# Nanobody mutations at an ArnR1-like winged helix-turn-helix protein

The target was an ArnR1-like winged helix-turn-helix domain-containing protein from Nitrososphaerota. The site comprised helical surfaces from both ends of its sequence, with adjoining loops and C-terminal strands.

Target sequence: MQREEKVRNRSKLDIIYDILASATGGVRKTHIMSRANLSSEQMNFYFNTLLHHSLLDAEKDSDDNLVYRTTQKGIKFLHCCAQIKSLIAPIVKVRTQGELLFL

Starting nanobody (VHH): QVQLQESGGGLVQAGGSLRLSCAASGRTLLILRMGWFRQAPGKEREFVAAITMLDDITNYADSVKGRFTISRDNAKNTVYLQMNSLKPEDTAVYYCAAVVLGPRGGLTPYWGQGTQVTVSS

This is the structural model for those sequences.
């Protein structure tokens, strides 16, 4: 039994987060699909949703290929998600140069 | 993914002021918060101040409240630490730090190389 073949289901918020975080620099749809491990049907659903709510924009690059970029509203969404998770997550302790960043 | 460069350290007389700057580069849109830590010789690195990058919520160590102010430039990904009424006890290397959002909501700290602040009597 190979554990890496047992993909855990993710919440819709986790998937949206991963898409928006991946697209902050502008990315092709196929890159996000591969990186977020999404089926074609999931891609269509999430991209349509994110474009509709203006969390993601489509643009053309210099080669006339579609590139998707997280909007300012999308960046705000990412930060809000992180803030919500920090309210219930344990304090992260990082042993770099001795001290902790409080969350 | 994120690089931080401090500047503005130096030697100052007690009661004086300095302004530290930290410029962030790289994947700066994913920076959740930035802040300052300091380390005096023989002591552990301690928190000084932090600011959230989206809505500018600030937090300060008790030892610096009322004397230090953290702020940032929305357009330039730069945070500042205005240090007033400096005391010899503020002498330390000051490190800029950033907390960066990663995949799956992970948080990754990044550190600058530090800038020396020396407050003489």
């Amino acid at each position: 039994m190979q554990r890496e073949e047992k993909v855990r289901n993710r919440s819709k918020l986790d998937i949206i987060y991963d898409i928006l975080a991946s697209a902050t620099g502008g990315v092709r749809k196929t890159h996000i699909m591969s990186r977020a491990n999404l089926s074609s049907e999931q891609m269509n659903f999430y991209f349509n949703t994110l474009l509709h709510h203006s969390l993601l924009d489509a643009e053309k690059d210099s080669d006339d290929n579609l590139v998707y970029r997280t909007t300012q509203k999308g960046i705000k969404f990412l930060h809000c998600c992180a803030q919500i998770k920090s309210l219930i997550a344990p304090i992260v302790k990082v042993r770099t140069q001795g001290e902790l960043l409080f969350l | 993914q994120v690089q931080l460069q401090e500047s503005g350290g130096g030697l100052v007389q007690a009661g004086g002021s300095l302004r530290l700057s930290c410029a962030a580069s790289g994947r700066t849109l994913l920076i959740l918060r930035m802040g300052w830590f300091r380390q005096a010789p023989g002591k552990e690195r301690e928190f000084v101040a932090a600011i959230t990058m989206l809505d500018d919520i600030t937090n300060y160590a008790d030892s610096v409240k009322g004397r230090f102010t953290i702020s940032r430039d929305n357009a330039k990904n730069t945070v500042y630490l205005q240090m007033n009424s400096l005391k010899p006890e503020d002498t330390a290397v000051y490190y800029c730090a950033a907390v960066v959002l990663g995949p799956r909501g992970g948080l990754t700290p990044y550190w600058g190389q530090g800038t020396q602040v020396t407050v003489s009597s």

All structures and effects on binding described here were computed, and none was measured in a laboratory. Residues are numbered sequentially along each chain, not by an antibody scheme. Every mutation was made in the binder, and each design was built on and compared with the running best.

## CDR1 and CDR3 along the target surface

With R33F/R104I/L107K, the binder was predicted to grip the target worse than the starting design. Two arginines, in CDR1 and CDR3, became hydrophobic, and a CDR3 leucine became charged. Neither binder could be placed reliably on the target, so contacts could not explain the loss.

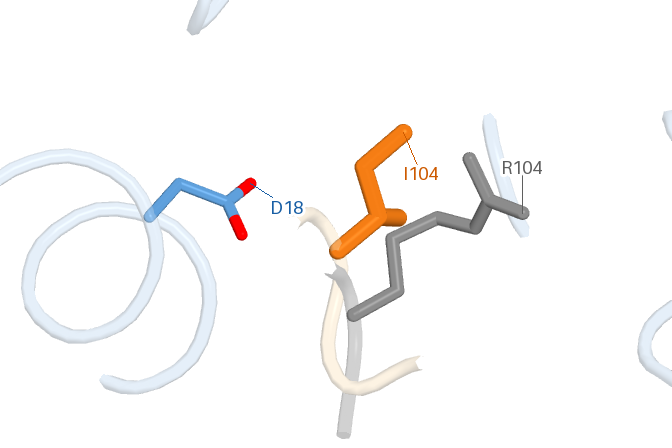
R104I near target D18, with the old side chain in gray, the new one in orange and the target in blue. These views use one predicted model apiece and draw its polar contacts as dashes; the text counts only contacts that most of the models share.

The binder was next changed by I31V/G105H/P109F, and predicted binding was impaired. The mutations shortened a CDR1 side chain and put aromatic rings in place of a glycine and a proline in CDR3. The binding geometry remained uncertain, and the starting design was retained.

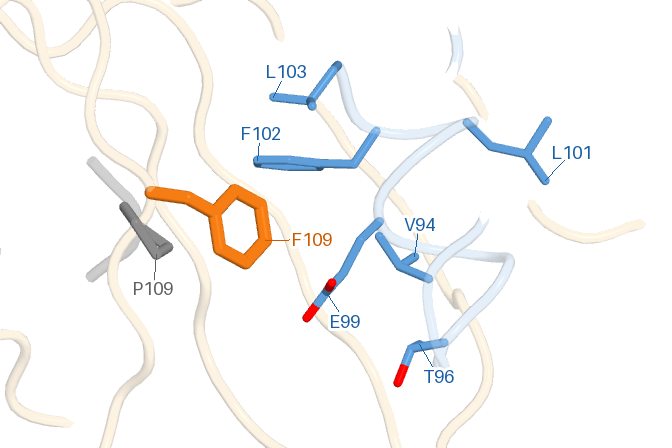
P109F with target V94, T96, E99, L101, F102 and L103.

The L32F variant was kept, as it was predicted to bind better. The complex now had a well-defined arrangement, with F32 of CDR1 resting against target A82 and Q83. The broad ring probably covered the helix surface around the small alanine more fully than leucine could.

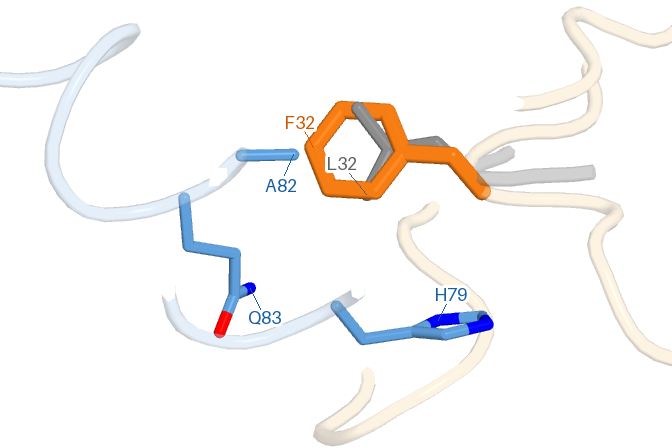
L32F beside target H79, A82 and Q83.

With L30P, the modelled grip was weaker. L30 in CDR1 had lain against target T24, whereas the variant could not be positioned with confidence. Proline restricts the backbone and lacks an amide hydrogen, either of which may have disturbed the loop.

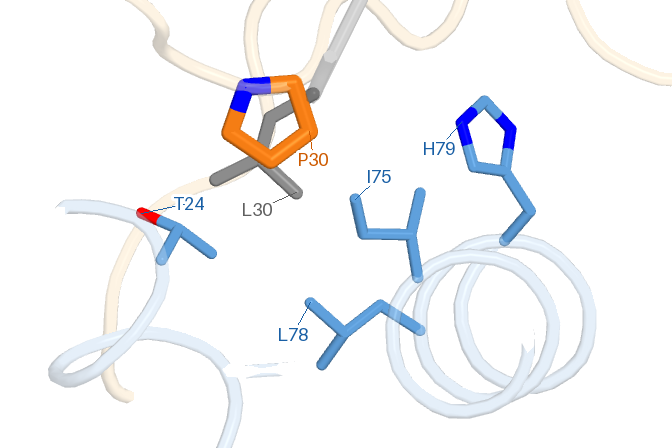
L30P with target T24, I75, L78 and H79.

Changing CDR3 by R104Y/G105A/L107F had no net effect on predicted binding. Y104 preserved the arginine's backbone hydrogen bond to target D18. A105 met target K85, where glycine had only grazed target Y17 and D18, and F107 reached target A82 and F102, where leucine had lacked a stable partner. The added packing brought no evident benefit.

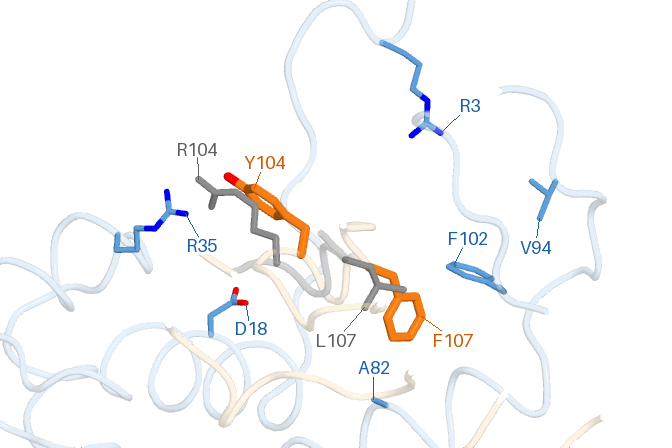
R104Y and L107F among target residues including D18, A82 and F102.

The R33Y variant showed neither gain nor loss in predicted binding. The CDR1 tyrosine lay against target L103, as arginine had, and added a hydrogen bond to the backbone of target L101. That bond may only have repaid the cost of removing water from its partners.

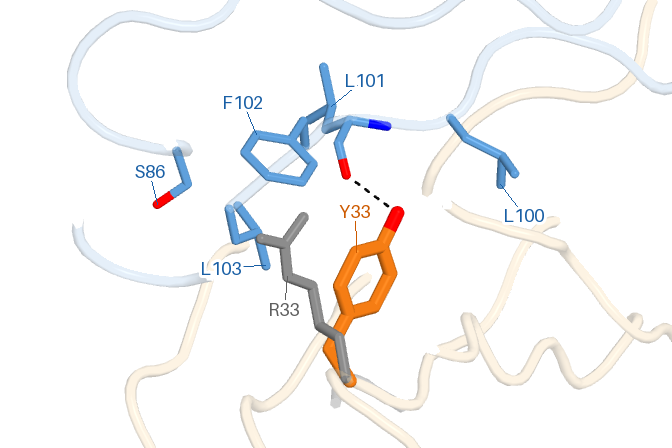
R33Y with target S86 and L100 to L103.

With I31H/L101W/R104L, the binder was predicted to hold the target far worse. Previously, binder I31 had brushed target H79, binder L101 had nestled against target L78, H79 and A82, and the R104 backbone had bonded to target D18. No reliable placement survived. Tryptophan may have been too large to fit against the helix, although its effect was not isolated.

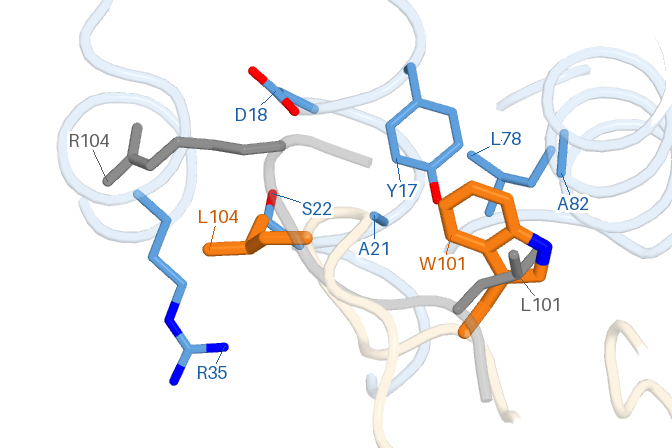
L101W and R104L laid onto the earlier design's pose, near target Y17, D18, A21, L78 and A82.

The G105L mutation left computed binding about the same. Leucine replaced glycine's glancing contacts with packing against target Y17, C81, A82 and K85, and binder R33 gained a hydrogen bond to the backbone of target F102. There was apparently room for a larger side chain, but little reward for it.

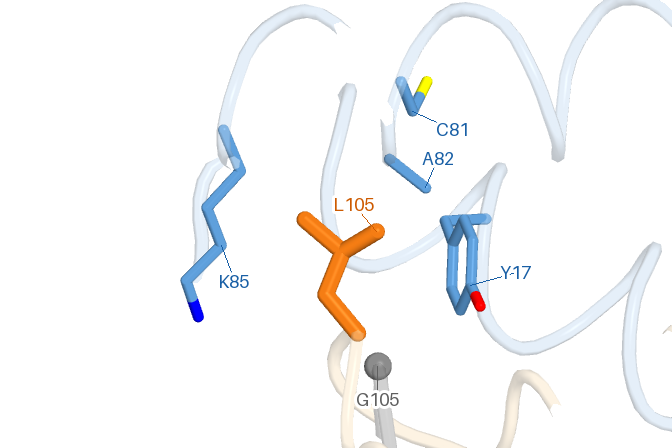
G105L with target Y17, C81, A82 and K85.

The M34V/G105A variant bound better in the prediction and replaced the L32F design as the running best. V34 in CDR1 lightly touched target L103, whereas methionine had made no lasting contact, and A105 settled against target Y17 and K85. The binder also shifted: its R27 bonded to the backbone of target A21, and its L54 met target Q83. The gain may have come from this repositioning, but neither mutation could be credited alone, and G105A had already appeared in a neutral combination.

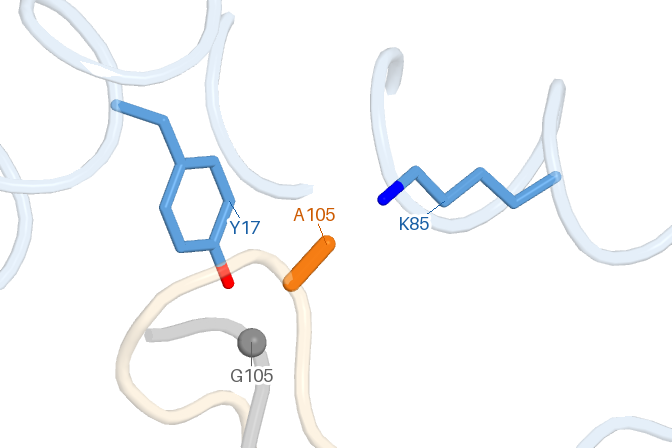
G105A beside target Y17 and K85.

## CDR1 near target T24, I75 and H79

With L30I, the predicted grip weakened. Isoleucine kept the contact with target T24 and added I75 and H79, while binder T28 reached target T24 and G25. However, two hydrogen bonds disappeared, from binder R27 to the target A21 backbone and from the binder L29 backbone to target H79. Branching nearer the backbone may have displaced the loop, at a cost the extra packing did not cover.

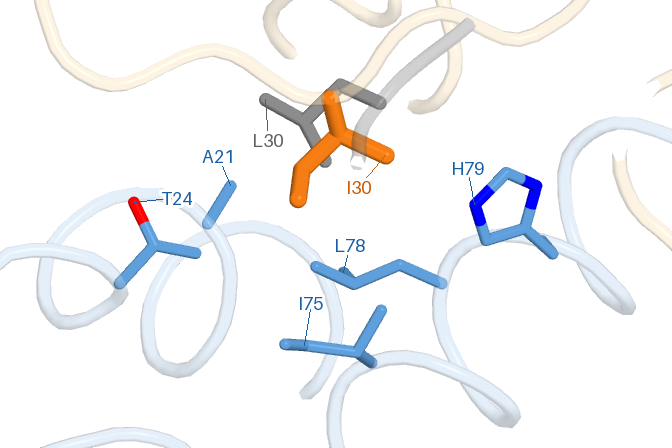
L30I with target A21, T24, I75, L78 and H79.

The binder was then changed by R27Q/V34L/A105L, with no net effect on modelled binding. Q27 lost the arginine's hydrogen bonds to target A21 and T24, and L34 lost the faint contact with target L103. L105 extended its packing from target Y17 and K85 to C81 and A82. These losses and gains may have cancelled.

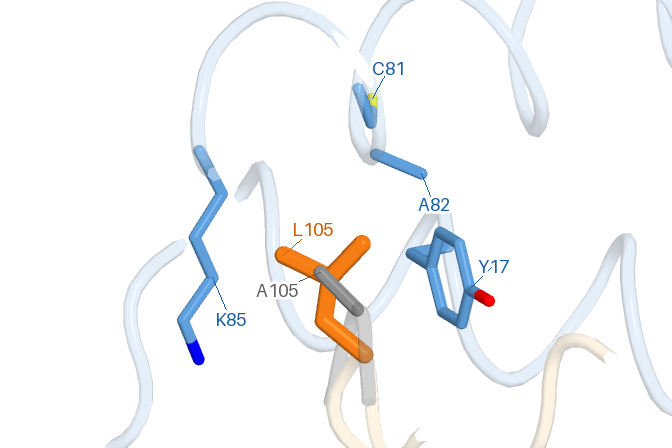
A105L with target Y17, C81, A82 and K85.

The L29K variant was carried forward, with stronger predicted binding. Like leucine, lysine lay against target I75 and bonded through its backbone to target H79, so local contacts did not explain the gain. Elsewhere, binder R33 bonded to the backbone of target L103 and binder P103 met target A21, while the links from R27 to target A21 and from A105 to target Y17 were lost.

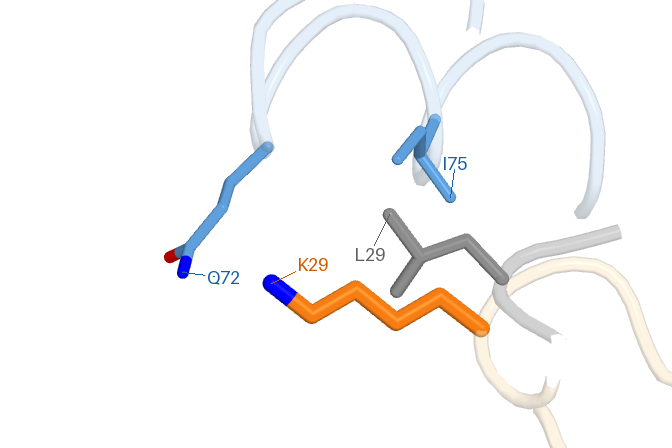
L29K beside target Q72 and I75.

With K29S/F32N, the binder was expected to grip less well. S29 preserved the lysine's contacts, but N32 exchanged the ring's packing against target A82 and Q83 for a hydrogen bond to target H79. Binder L101 gained target A82, while binder R45, P103 and P109 parted from target L101, A21 and V94, respectively. Given the earlier L32F result, removal of the ring was the likelier cause.

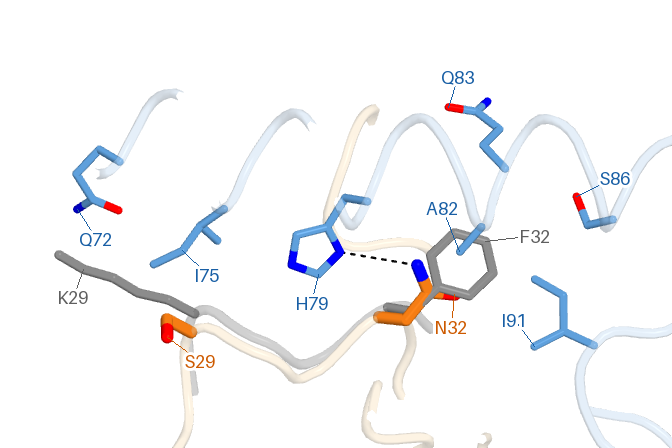
K29S and F32N among target residues including I75, H79, A82 and Q83.

## CDR2 and CDR3 near target D18 and Q83

The R104K mutation made no appreciable difference to predicted binding. Lysine retained both the positive charge and the hydrogen bond to target D18. That bond came from the binder's backbone, which probably explains why it also persisted with tyrosine.

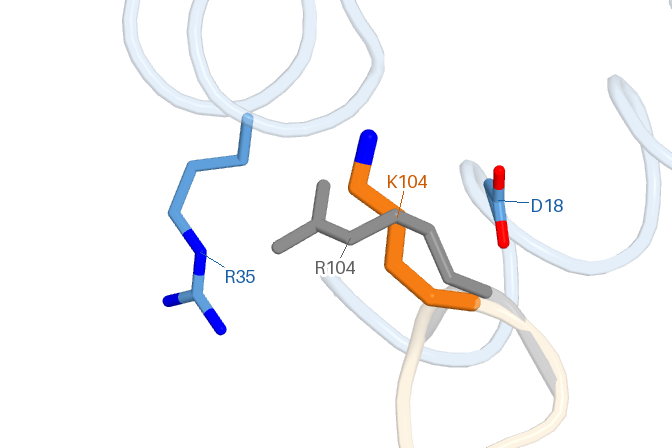
R104K with target D18 and R35.

The M53L/D55L/L101P variant was predicted to bind better and became the running best. In CDR2, L53 gave up a marginal contact with target H79, and L55 replaced aspartate's hydrogen bond to target Q83 with a backbone bond and packing against the same residue. In CDR3, P101 kept target L78 and H79 and added Y17.

The binder shifted again, and its L30 took over the contacts of K29 with target I75 and H79. Binder R27 gained a bond to the target T24 backbone, while framework F37 lost contact with target L101. A stiffer CDR3 or better packing around target Q83 may have helped, but the mutations were not tested separately.

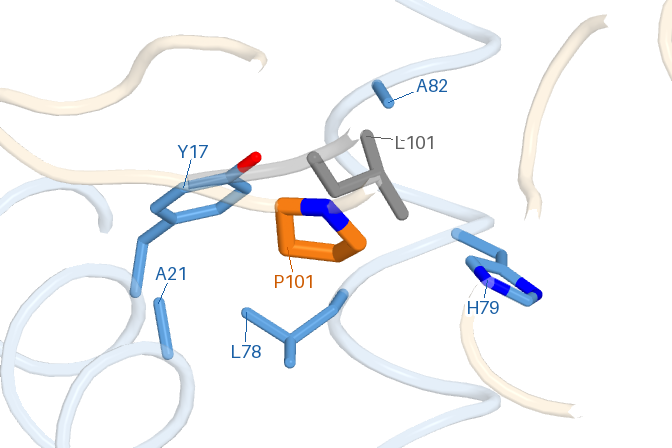
L101P with target Y17, A21, L78, H79 and A82.

With A105T, the modelled grip was about the same, and alanine was retained. Threonine kept the packing against target D14 and the backbone hydrogen bonds to target D18 and K85. It also reached target Y17, and binder L107 met target L103. As with leucine at position 105, more contact gave no clear advantage.

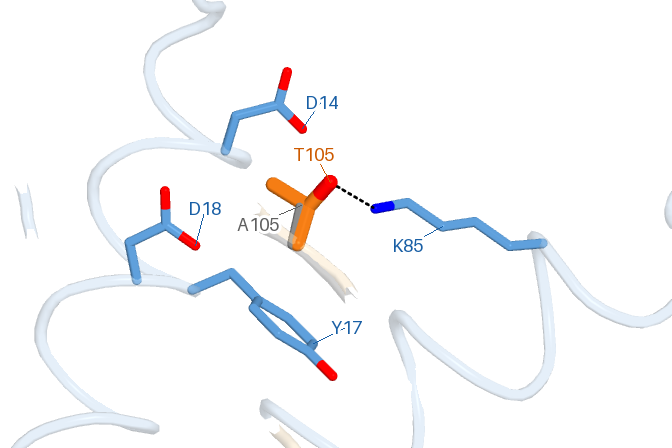
A105T with target D14, Y17, D18 and K85.

## The whole interface

The best design overall carried L29K/L32F/M34V/M53L/D55L/L101P/G105A. It was predicted to bind far better than the starting design, through a confidently modelled interface.

Final sequence: QVQLQESGGGLVQAGGSLRLSCAASGRTKLIFRVGWFRQAPGKEREFVAAITLLLDITNYADSVKGRFTISRDNAKNTVYLQMNSLKPEDTAVYYCAAVVPGPRAGLTPYWGQGTQVTVSS

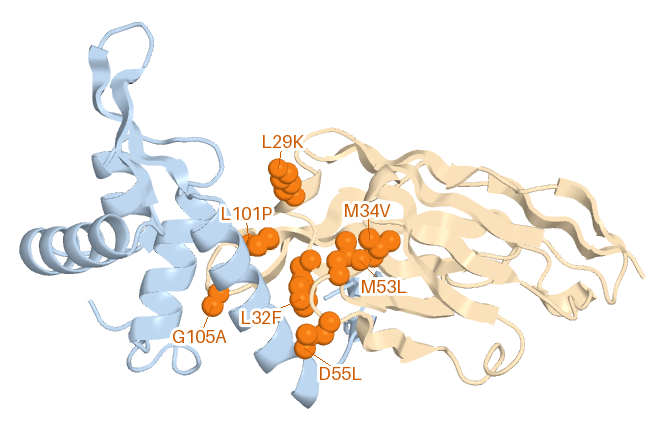
The final complex, with the target in pale blue, the binder in pale orange and side chains that differ from the start as orange spheres.

The predictions favored a binder that covered the target helix from I75 to S86 with nonpolar side chains. The clearest case was an aromatic ring at binder position 32, against target H79, A82, Q83 and S86. Leucines at 30, 54 and 55 and a compact proline at 101 extended this cover, although L55 and P101 were supported only as part of a combination. Lysine was preferred to leucine at 29, for unclear reasons.

A second hydrophobic patch held the target's C-terminal region. Binder R33, F37, A50, A97 and V99 surrounded target F102, and binder F47 lay against target I91 and V92. Of these binder positions, only 33 was varied, and it tolerated tyrosine. Polar side chains at binder R27 and T52 bonded to target T24 and Q83, respectively, while the backbone of binder residues 104 to 106 engaged target Y17, D18 and K85. Arginine or lysine served at 104, and alanine sufficed at 105.

The predictions disfavored proline or isoleucine at binder position 30, and combinations that put a small polar residue at 32 or tryptophan at 101. They favored preserving the loops' hydrogen bonds over adding bulk simply to make more contact.